# Pairing a minibinder with a strand of a MaoC-like domain

An arginine on a target helix is the landmark of this site, with a methionine, a tryptophan and a proline of the starting binder gathered against it. The target is a MaoC-like domain-containing protein from Hyphomicrobiales, and the binder has 85 residues.

Target: MDEPFGVTLEGLNVSRLFPVTAENVSDFVRLSGDDYEAHTDPDFMARSSFGRLIAHGALLVGYMSAVGTMAIRAAQARGNRDVPVSLGYDRLRFVAPVFFGDTVTASYTIKSVDEARRRSLADVAVVNQHGVTVAVAEHVMKWMNTDAKEG

Starting binder: MRIRVTLRRLRGRAVRATAEVLDADGTVLERVTMNWPSVEALAKAGEKLPAEFRDFAPPDGTPEEKAQAFFDFAAFLAEYRRRRQ

The two are predicted to dock like this:
């Protein structure tokens, strides 16, 4: 019996811990060009309700992407031979600040599989060292069949 | 760095496997959990390892022996990923 591609995703949950260091944020400023004072100017942020420098929300999406790759590799170990393509993040929200020095854990959990469209939907979350959710999204992945021709 | 592996039987021959990579202080750095249709399926995935890691082939054996083979496979995956960085 041929296994549907969704079987290679069954029960899949992955996570990874990411320290949020001043160096990592500085690298992201350089990479992205996003040098807004919230990420770079301690005196500016001391006058704000946050009080301290915060990491970019977009940096956290990078961590979401990394755990998406972990999920792909787990599916490959399970026998998946498709070429995965990220279609994007739905309902992405940044719901609490991440301060320099925090440690966050990003997780990726397969929520559902659409066999006809060959898509998976995953719950993606980033949680800090105190158990506070700081970001959430739903990730859509397309699993392109390498053995099939169009039509 | 240590690897912690847990196997839990599901209905029939299916198993749920969790592998955790821990630092020296016991902090979980990475976790991978997924279902396998059988211990044999997990073992077969291990047979596709690079030649230098084929010693992780799963044994025929007791539940304890099968758990050790899964641990060896999980350790291989963690090490293989580190070497590809």
């Amino acid at each position: 019996m041929d296994e549907p591609f969704g079987v290679t995703l069954e029960g899949l949950n992955v996570s990874r811990l990411f320290p949020v260091t001043a160096e990592n944020v500085s690298d992201f400023v350089r990479l992205s060009g996003d040098d807004y004072e919230a990420h770079t100017d301690p005196d500016f942020m001391a006058r704000s309700s946050f009080g301290r420098l915060i990491a970019h929300g977009a940096l956290l999406v990078g961590y979401m992407s990394a755990v998406g790759t972990m999920a792909i590799r787990a599916a490959q170990a399970r026998g998946n031979r498709d070429v995965p393509v990220s279609l994007g993040y739905d309902r992405l929200r940044f719901v609490a600040p991440v301060f320099f020095g925090d440690t966050v854990t990003a997780s990726y959990t397969i929520k559902s599989v659409d066999e006809a469209r060959r898509r998976s939907l995953a719950d993606v979350a980033v949680v800090n060292q105190h158990g506070v959710t700081v970001a959430v999204a739903e990730h859509v992945m397309k699993w392109m069949n390498t053995d099939a021709k169009e039509g | 760095m240590r690897i912690r592996v847990t196997l839990r039987r599901l209905r029939g021959r299916a198993v749920r496997a969790t592998a955790e990579v821990l630092d020296a202080d016991g902090t979980v750095l990475e976790r991978v959990t997924m279902n396998w249709p059988s211990v044999e399926a997990l073992a077969k995935a291990g047979e596709k390892l690079p030649a230098e890691f084929r010693d992780f082939a799963p044994p025929d054996g007791t539940p304890e022996e099968k758990a050790q083979a899964f641990f060896d496979f999980a350790a291989f995956l963690a090490e293989y990923r580190r070497r590809r960085q």

Nothing here has been measured at the bench: the structures and all effects on binding are computed.

That arginine is target Arg78. Nearby, the binder's third strand runs alongside the target's chain, with binder Leu29, Arg31, Thr33 and Asn35 making backbone hydrogen bonds to target Leu17, Ser15, Asn13 and Glu10, respectively. Each candidate is built from and compared with the best design so far, called the parent.

## 1. M34L, G46M and R54Y

Binder Met34 lies against target Leu12, Ala74 and Arg78. Gly46, in the binder's first helix, and Arg54, in its fourth strand, have no steady target contact.

The candidate ranks higher, and all three substitutions carry forward. Leu34 touches the same residues, perhaps filling the space with less flexibility than methionine, but its share cannot be separated from that of the other changes.

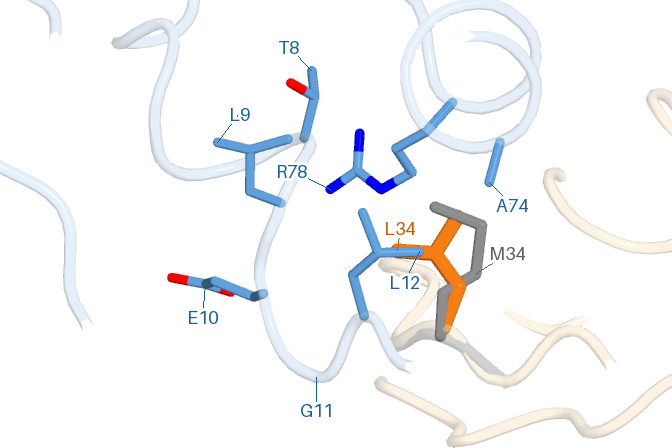
M34L near target Leu12, Ala74 and Arg78, with the old side chain gray, the new one orange and target residues blue. Here and below, any dashes link polar atoms that lie close in one sampled model; only those that persist from model to model count as bonds in the text.

## 2. L29Y and E30W

On the pairing strand, binder Leu29 bonds to the backbone of target Leu17. Binder Glu30 rests against target Arg16 and Met70, forming a salt bridge with the arginine.

Predicted binding is weaker. Tyr29 adds packing against target Leu17, and Trp30 keeps its neighbours but cannot make the salt bridge. The added aromatic surface may not repay the lost charge pair.

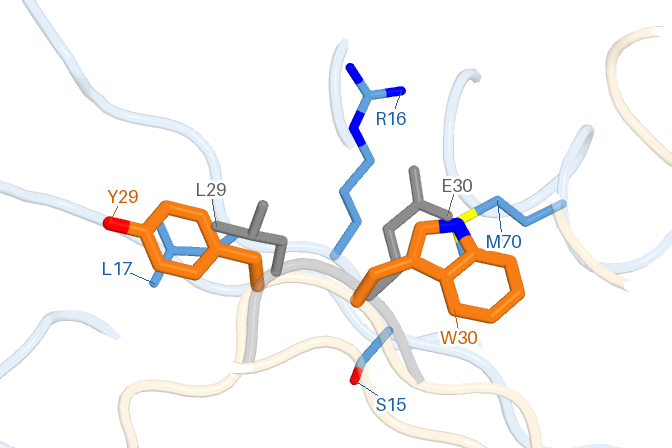
L29Y and E30W beside target Arg16, Leu17 and Met70.

## 3. E30M, W36F and K44A

These substitutions replace the binder's salt-bridging Glu30, its Trp36, which leans on target Arg78, and its first-helix Lys44, which has no steady target partner.

This combination comes out behind in the prediction. Met30 and Phe36 preserve the packing partners, while Ala44 gains none. The missing salt bridge and the smaller ring are both plausible costs.

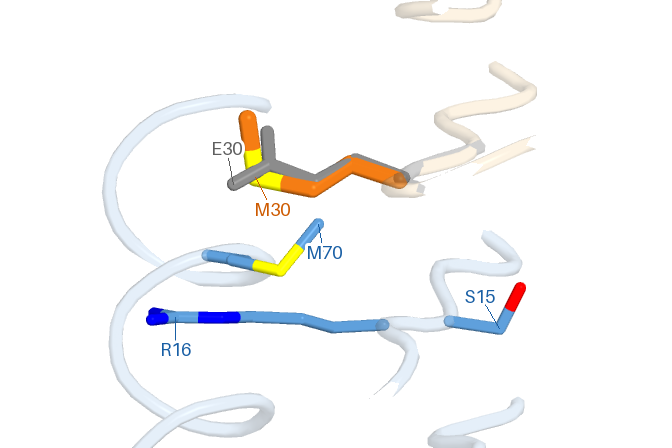
E30M with target Ser15, Arg16 and Met70.

## 4. T33N and W36F

Binder Thr33 pairs through its backbone with target Asn13, and Trp36, further along the binder strand, meets target Arg78.

The result ranks lower than the parent, even though Asn33 adds hydrogen bonding and packing with target Asn13. Phe36 still reaches the arginine but offers less ring surface. That could explain both this result and the previous one, although W36F is never tested alone.

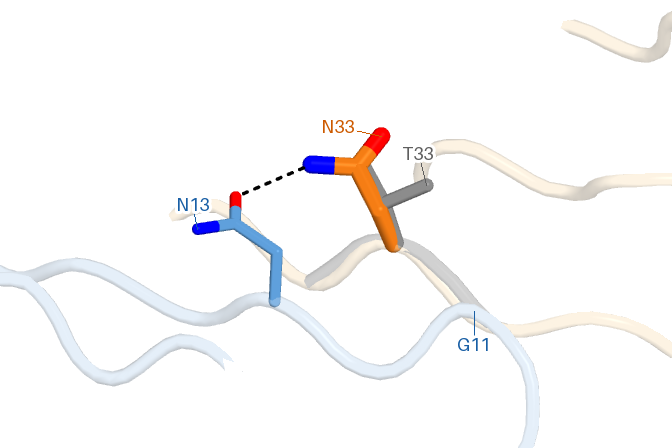
T33N next to target Gly11 and Asn13.

## 5. L34I and N35Q

Binder Leu34 touches target Leu12, Ala74 and Arg78. Its neighbour Asn35 lies against target Glu10, pairs with that residue's backbone, and makes a backbone hydrogen bond to target Arg78.

Together the substitutions are predicted to weaken binding. Ile34 loses target Leu12, and Gln35 still bonds to Glu10, but no longer backbone to backbone. Binder Arg16 also lets go of target Gly11, and binder Pro37 of target Arg78. Isoleucine branches close to the backbone, which may shift this end of the strand.

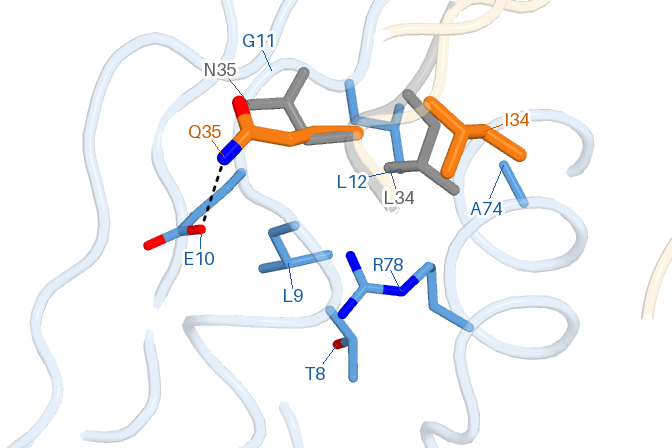
L34I and N35Q among target Glu10, Leu12, Ala74 and Arg78.

## 6. L34Q and K48G

Binder Leu34, set between target Leu12 and the helix bearing Ala74 and Arg78, becomes polar. Lys48, in a binder loop, has no steady target contact in the parent.

Predicted binding is about the same, so the parent stays. Gln34 gives up target Arg78, keeps Leu12 and Ala74, and hydrogen-bonds to the Ala74 backbone. That bond may offset the cost of tucking an amide into the interface.

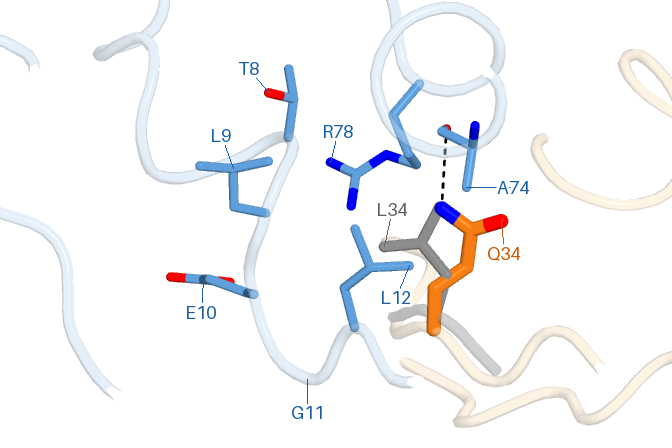
L34Q with target Leu12, Ala74 and Arg78.

## 7. L29E and T33L

Binder Leu29 and Thr33 meet target Leu17 and Asn13, respectively, through backbone hydrogen bonds.

The candidate ranks lower. Both positions keep their bonds, so the contacts do not explain the drop. One possibility is that the replacements favor the strand conformation less than the originals do.

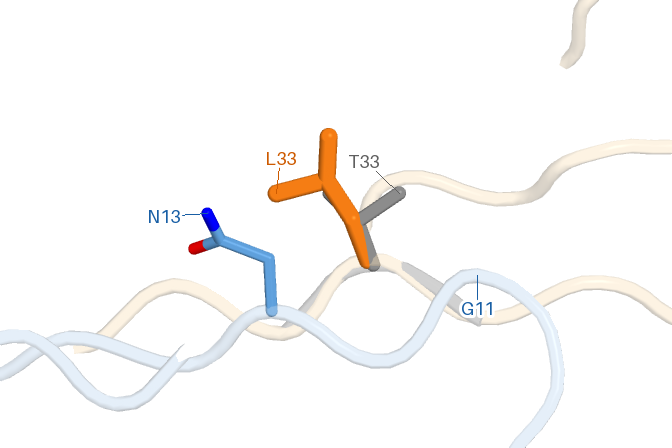
T33L beside target Gly11 and Asn13.

## 8. R31M and L34F

Binder Arg31 pairs with the backbone of target Ser15, while binder Leu34 nestles against target Leu12, Ala74 and Arg78.

Predicted binding is far weaker, and the binder can no longer be placed reliably on the target. Phenylalanine may be too bulky here, but there are no trustworthy contacts to confirm that, and losing Arg31 could also matter.

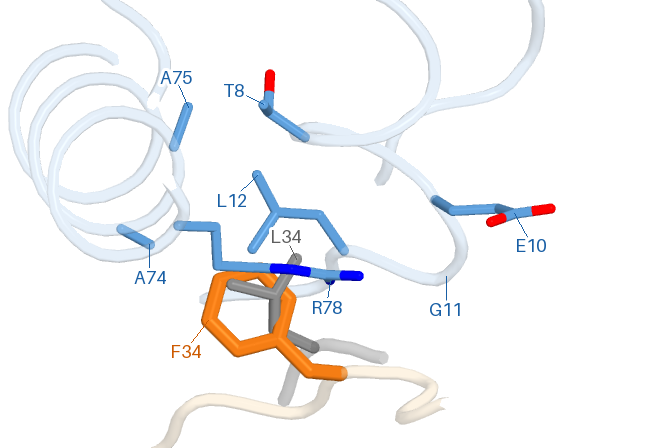
L34F near target Leu12, Ala74, Ala75 and Arg78.

## 9. R16E and P37V

The binder's own Arg16, on its second strand, touches target Gly11 and hydrogen-bonds to its backbone. Binder Pro37, just past the pairing strand, rests on target Arg78.

This pair comes out far behind in the prediction, with no dependable bound arrangement. Glutamate cannot donate a side-chain hydrogen bond as arginine does, and valine lacks proline's backbone restraint. Either could unsettle this end of the interface.

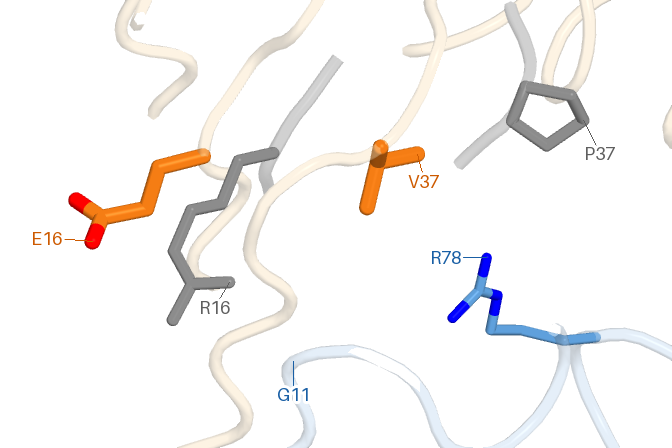
R16E and P37V with target Gly11 and Arg78.

## 10. R31K and L34A

Binder Arg31, the backbone partner of target Ser15, becomes another positive residue. Binder Leu34, against target Leu12, Ala74 and Arg78, is cut back to a methyl group.

The design ranks far lower. Lys31 keeps the backbone pairing, but Ala34 only grazes target Glu10, Gly11 and Leu12. Binder Asn35 loses target Glu10, and binder Pro37 loses target Arg78. The pattern suggests that side chain 34 anchors its neighbours, though R31K may contribute.

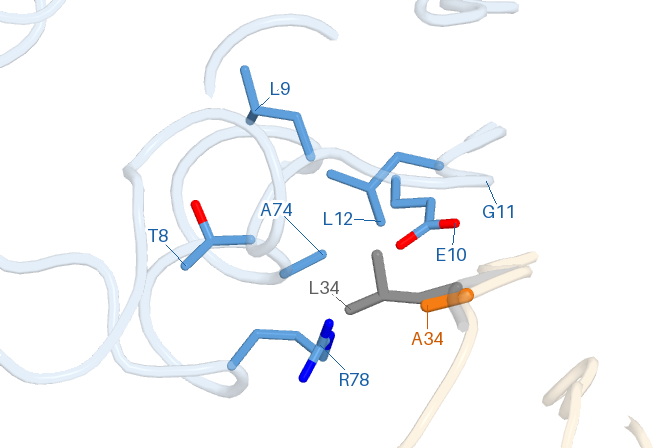
L34A with target Glu10, Gly11, Leu12, Ala74 and Arg78.

## 11. R16A and R31P

Two binder arginines are replaced: Arg16, which bonds to target Gly11, and Arg31, which pairs with target Ser15.

The substitutions are predicted to weaken binding greatly, and no convincing complex emerges. Proline has no backbone NH to donate and fits poorly within a strand, so it probably disrupts the pairing. Alanine also removes the side chain that reaches target Gly11.

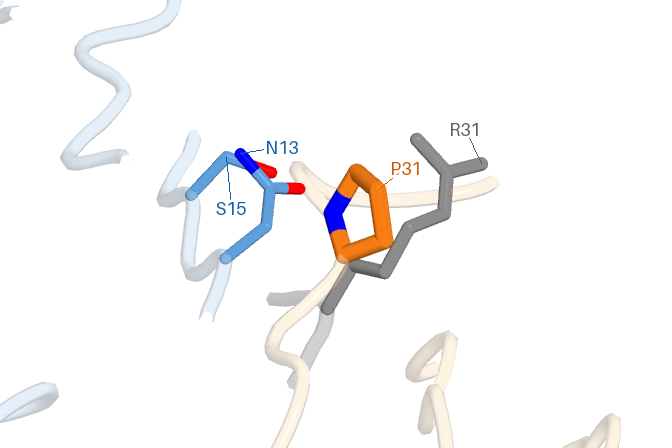
R31P laid onto the parent's pose, beside target Asn13 and Ser15.

## 12. L29W and P37Y

Aromatic residues replace binder Leu29, paired with target Leu17, and binder Pro37, in the loop against target Arg78.

The candidate comes out behind in the prediction. Yet Trp29 adds packing with target Leu17 and Pro19, while Tyr37 touches target Glu3, Val7 and Arg78 and hydrogen-bonds to the arginine. These gains leave the loss unexplained, though a loop loosened by removing proline is one possibility.

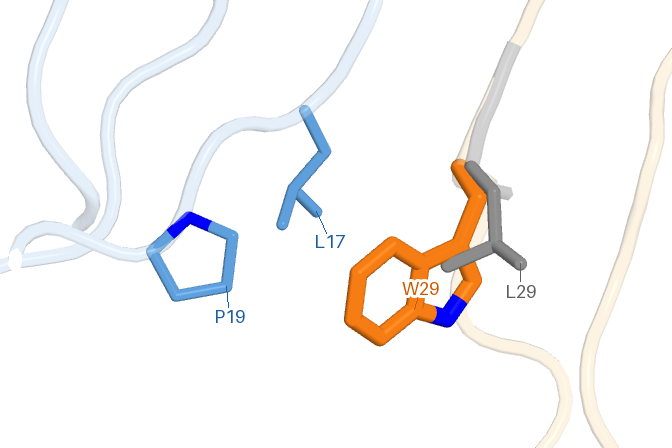
L29W next to target Leu17 and Pro19.

## 13. E30M, F56E and F70E

Binder Glu30 contacts target Arg16 and Met70. Phe56, in a binder loop, and Phe70, in its second helix, make no lasting target contact.

The ranking is essentially unchanged, and the parent is kept. Met30 retains the packing without the salt bridge, and binder Leu34 gains target Leu9. Either the bridge is worth little or the other substitutions compensate for it.

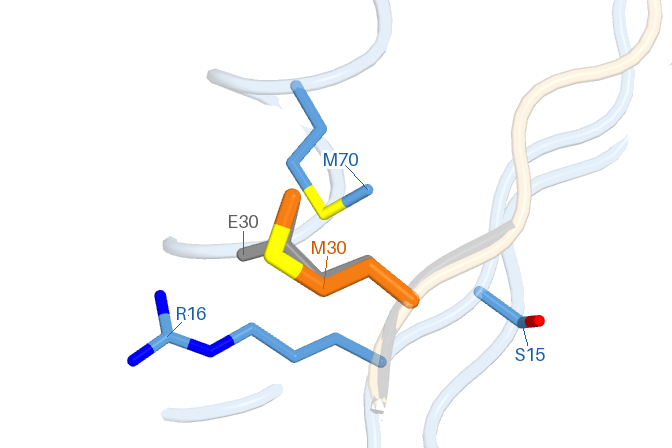
E30M beside target Ser15, Arg16 and Met70.

## 14. F70E and F71I

Phe70 and Phe71 are neighbours in the binder's second helix, and neither steadily touches the target.

Predicted binding is stronger, making this the new parent. Glu70 and Ile71 have no steady target partners either, so any benefit is presumably indirect, perhaps through how the helix sits within the binder.

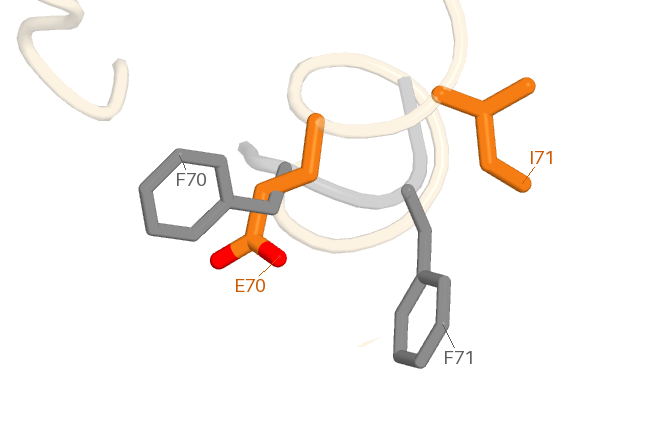
F70E and F71I, with no target residue close enough to draw.

## 15. L34H and D55H

Histidine replaces binder Leu34, which contacts target Leu12, Ala74 and Arg78, and Asp55, which sits on the binder's fourth strand without a steady target partner.

The candidate ranks about level with the parent and is not carried forward. His34 keeps leucine's neighbours and hydrogen-bonds to the backbone of target Thr8. As with glutamine, polarity seems acceptable when the side chain fills the space and finds a bonding partner.

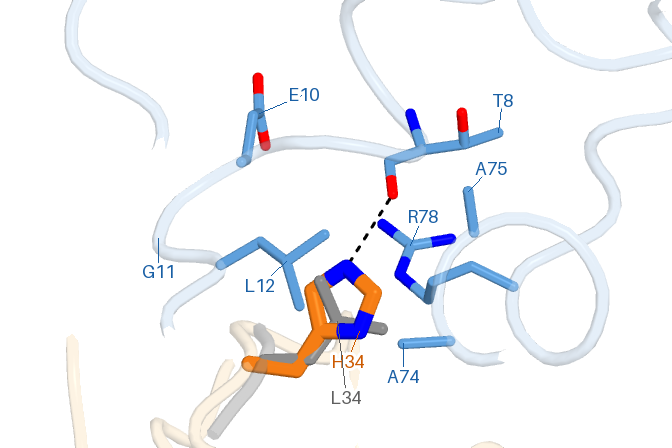
L34H among target Thr8, Leu12, Ala74 and Arg78.

## 16. T33Q and W36H

Binder Thr33 pairs with target Asn13, and in this parent binder Trp36 covers target Ala77 as well as Arg78.

Predicted binding hardly moves, so the parent stands. Gln33 adds hydrogen bonding and packing with target Asn13, while His36 keeps target Arg78 but loses Ala77. A gain and a loss may be cancelling.

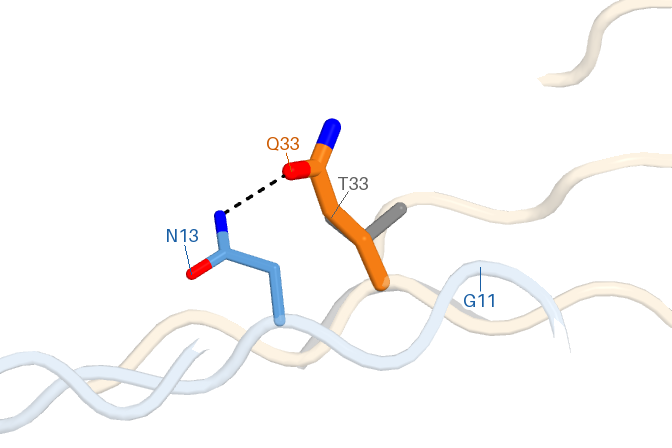
T33Q near target Gly11 and Asn13.

## 17. E40Q and F56R

Binder Glu40, in the first helix, and binder Phe56, in a loop, both lack steady contact with the target.

This candidate comes out ahead in the prediction, and both substitutions are kept. Neither new residue gains a steady contact to account for it. The more positive net charge or the removal of a hydrophobic loop residue might help.

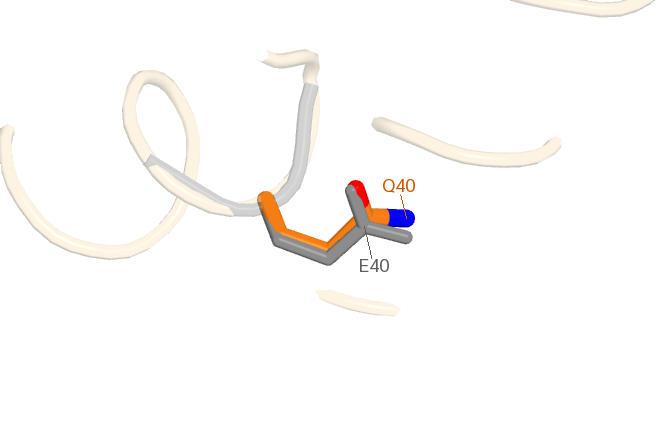
E40Q, with no target residue near enough to be shown.

## What this target wants

Candidate 17 is the overall best and ranks far higher than the start, with a confidently modelled interface. It carries M34L, E40Q, G46M, R54Y, F56R, F70E and F71I.

Final binder: MRIRVTLRRLRGRAVRATAEVLDADGTVLERVTLNWPSVQALAKAMEKLPAEFYDRAPPDGTPEEKAQAEIDFAAFLAEYRRRRQ

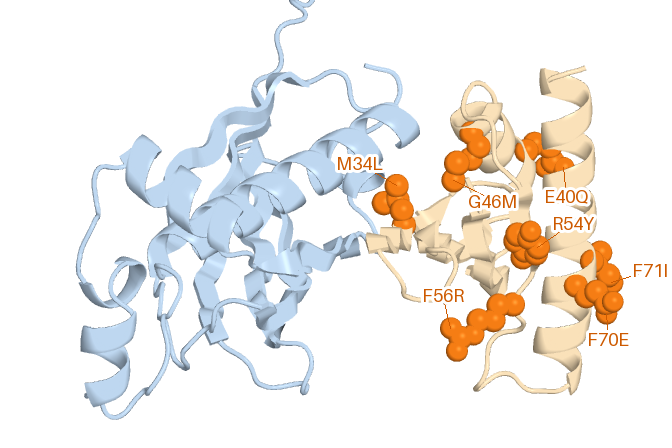
The final complex, with the target pale blue, the binder pale orange and side chains that differ from the start as orange spheres.

The predictions favor an unbroken binder strand whose positions 29, 31, 33 and 35 pair with target Leu17, Ser15, Asn13 and Glu10. Between them, binder Glu30 complements target Arg16, although its salt bridge is not clearly essential, and the untested Val32 lies against target Val14.

At binder position 34, they favor a medium-sized side chain that reaches target Leu12. The final leucine also touches target Leu9, Ala74 and Arg78. Glutamine and histidine appear tolerated, whereas candidates with isoleucine, and especially alanine or phenylalanine, rank lower, always alongside another substitution.

Around target Arg78, the favored arrangement keeps binder Asn35, the broad ring of Trp36 and the rigid Pro37, with binder Trp36 and Ala45 also meeting target Ala77. Binder Arg16 supplies a hydrogen-bond donor for target Gly11. Every candidate replacing it or binder Arg31 ranks far lower, so both are prudent to keep, though neither is tested alone.

The predictions argue against proline within the pairing strand, and against adding aromatic bulk at its ends merely to gain contacts. They also reward attention to the rest of the binder, since every retained substitution except M34L lies outside the steady interface.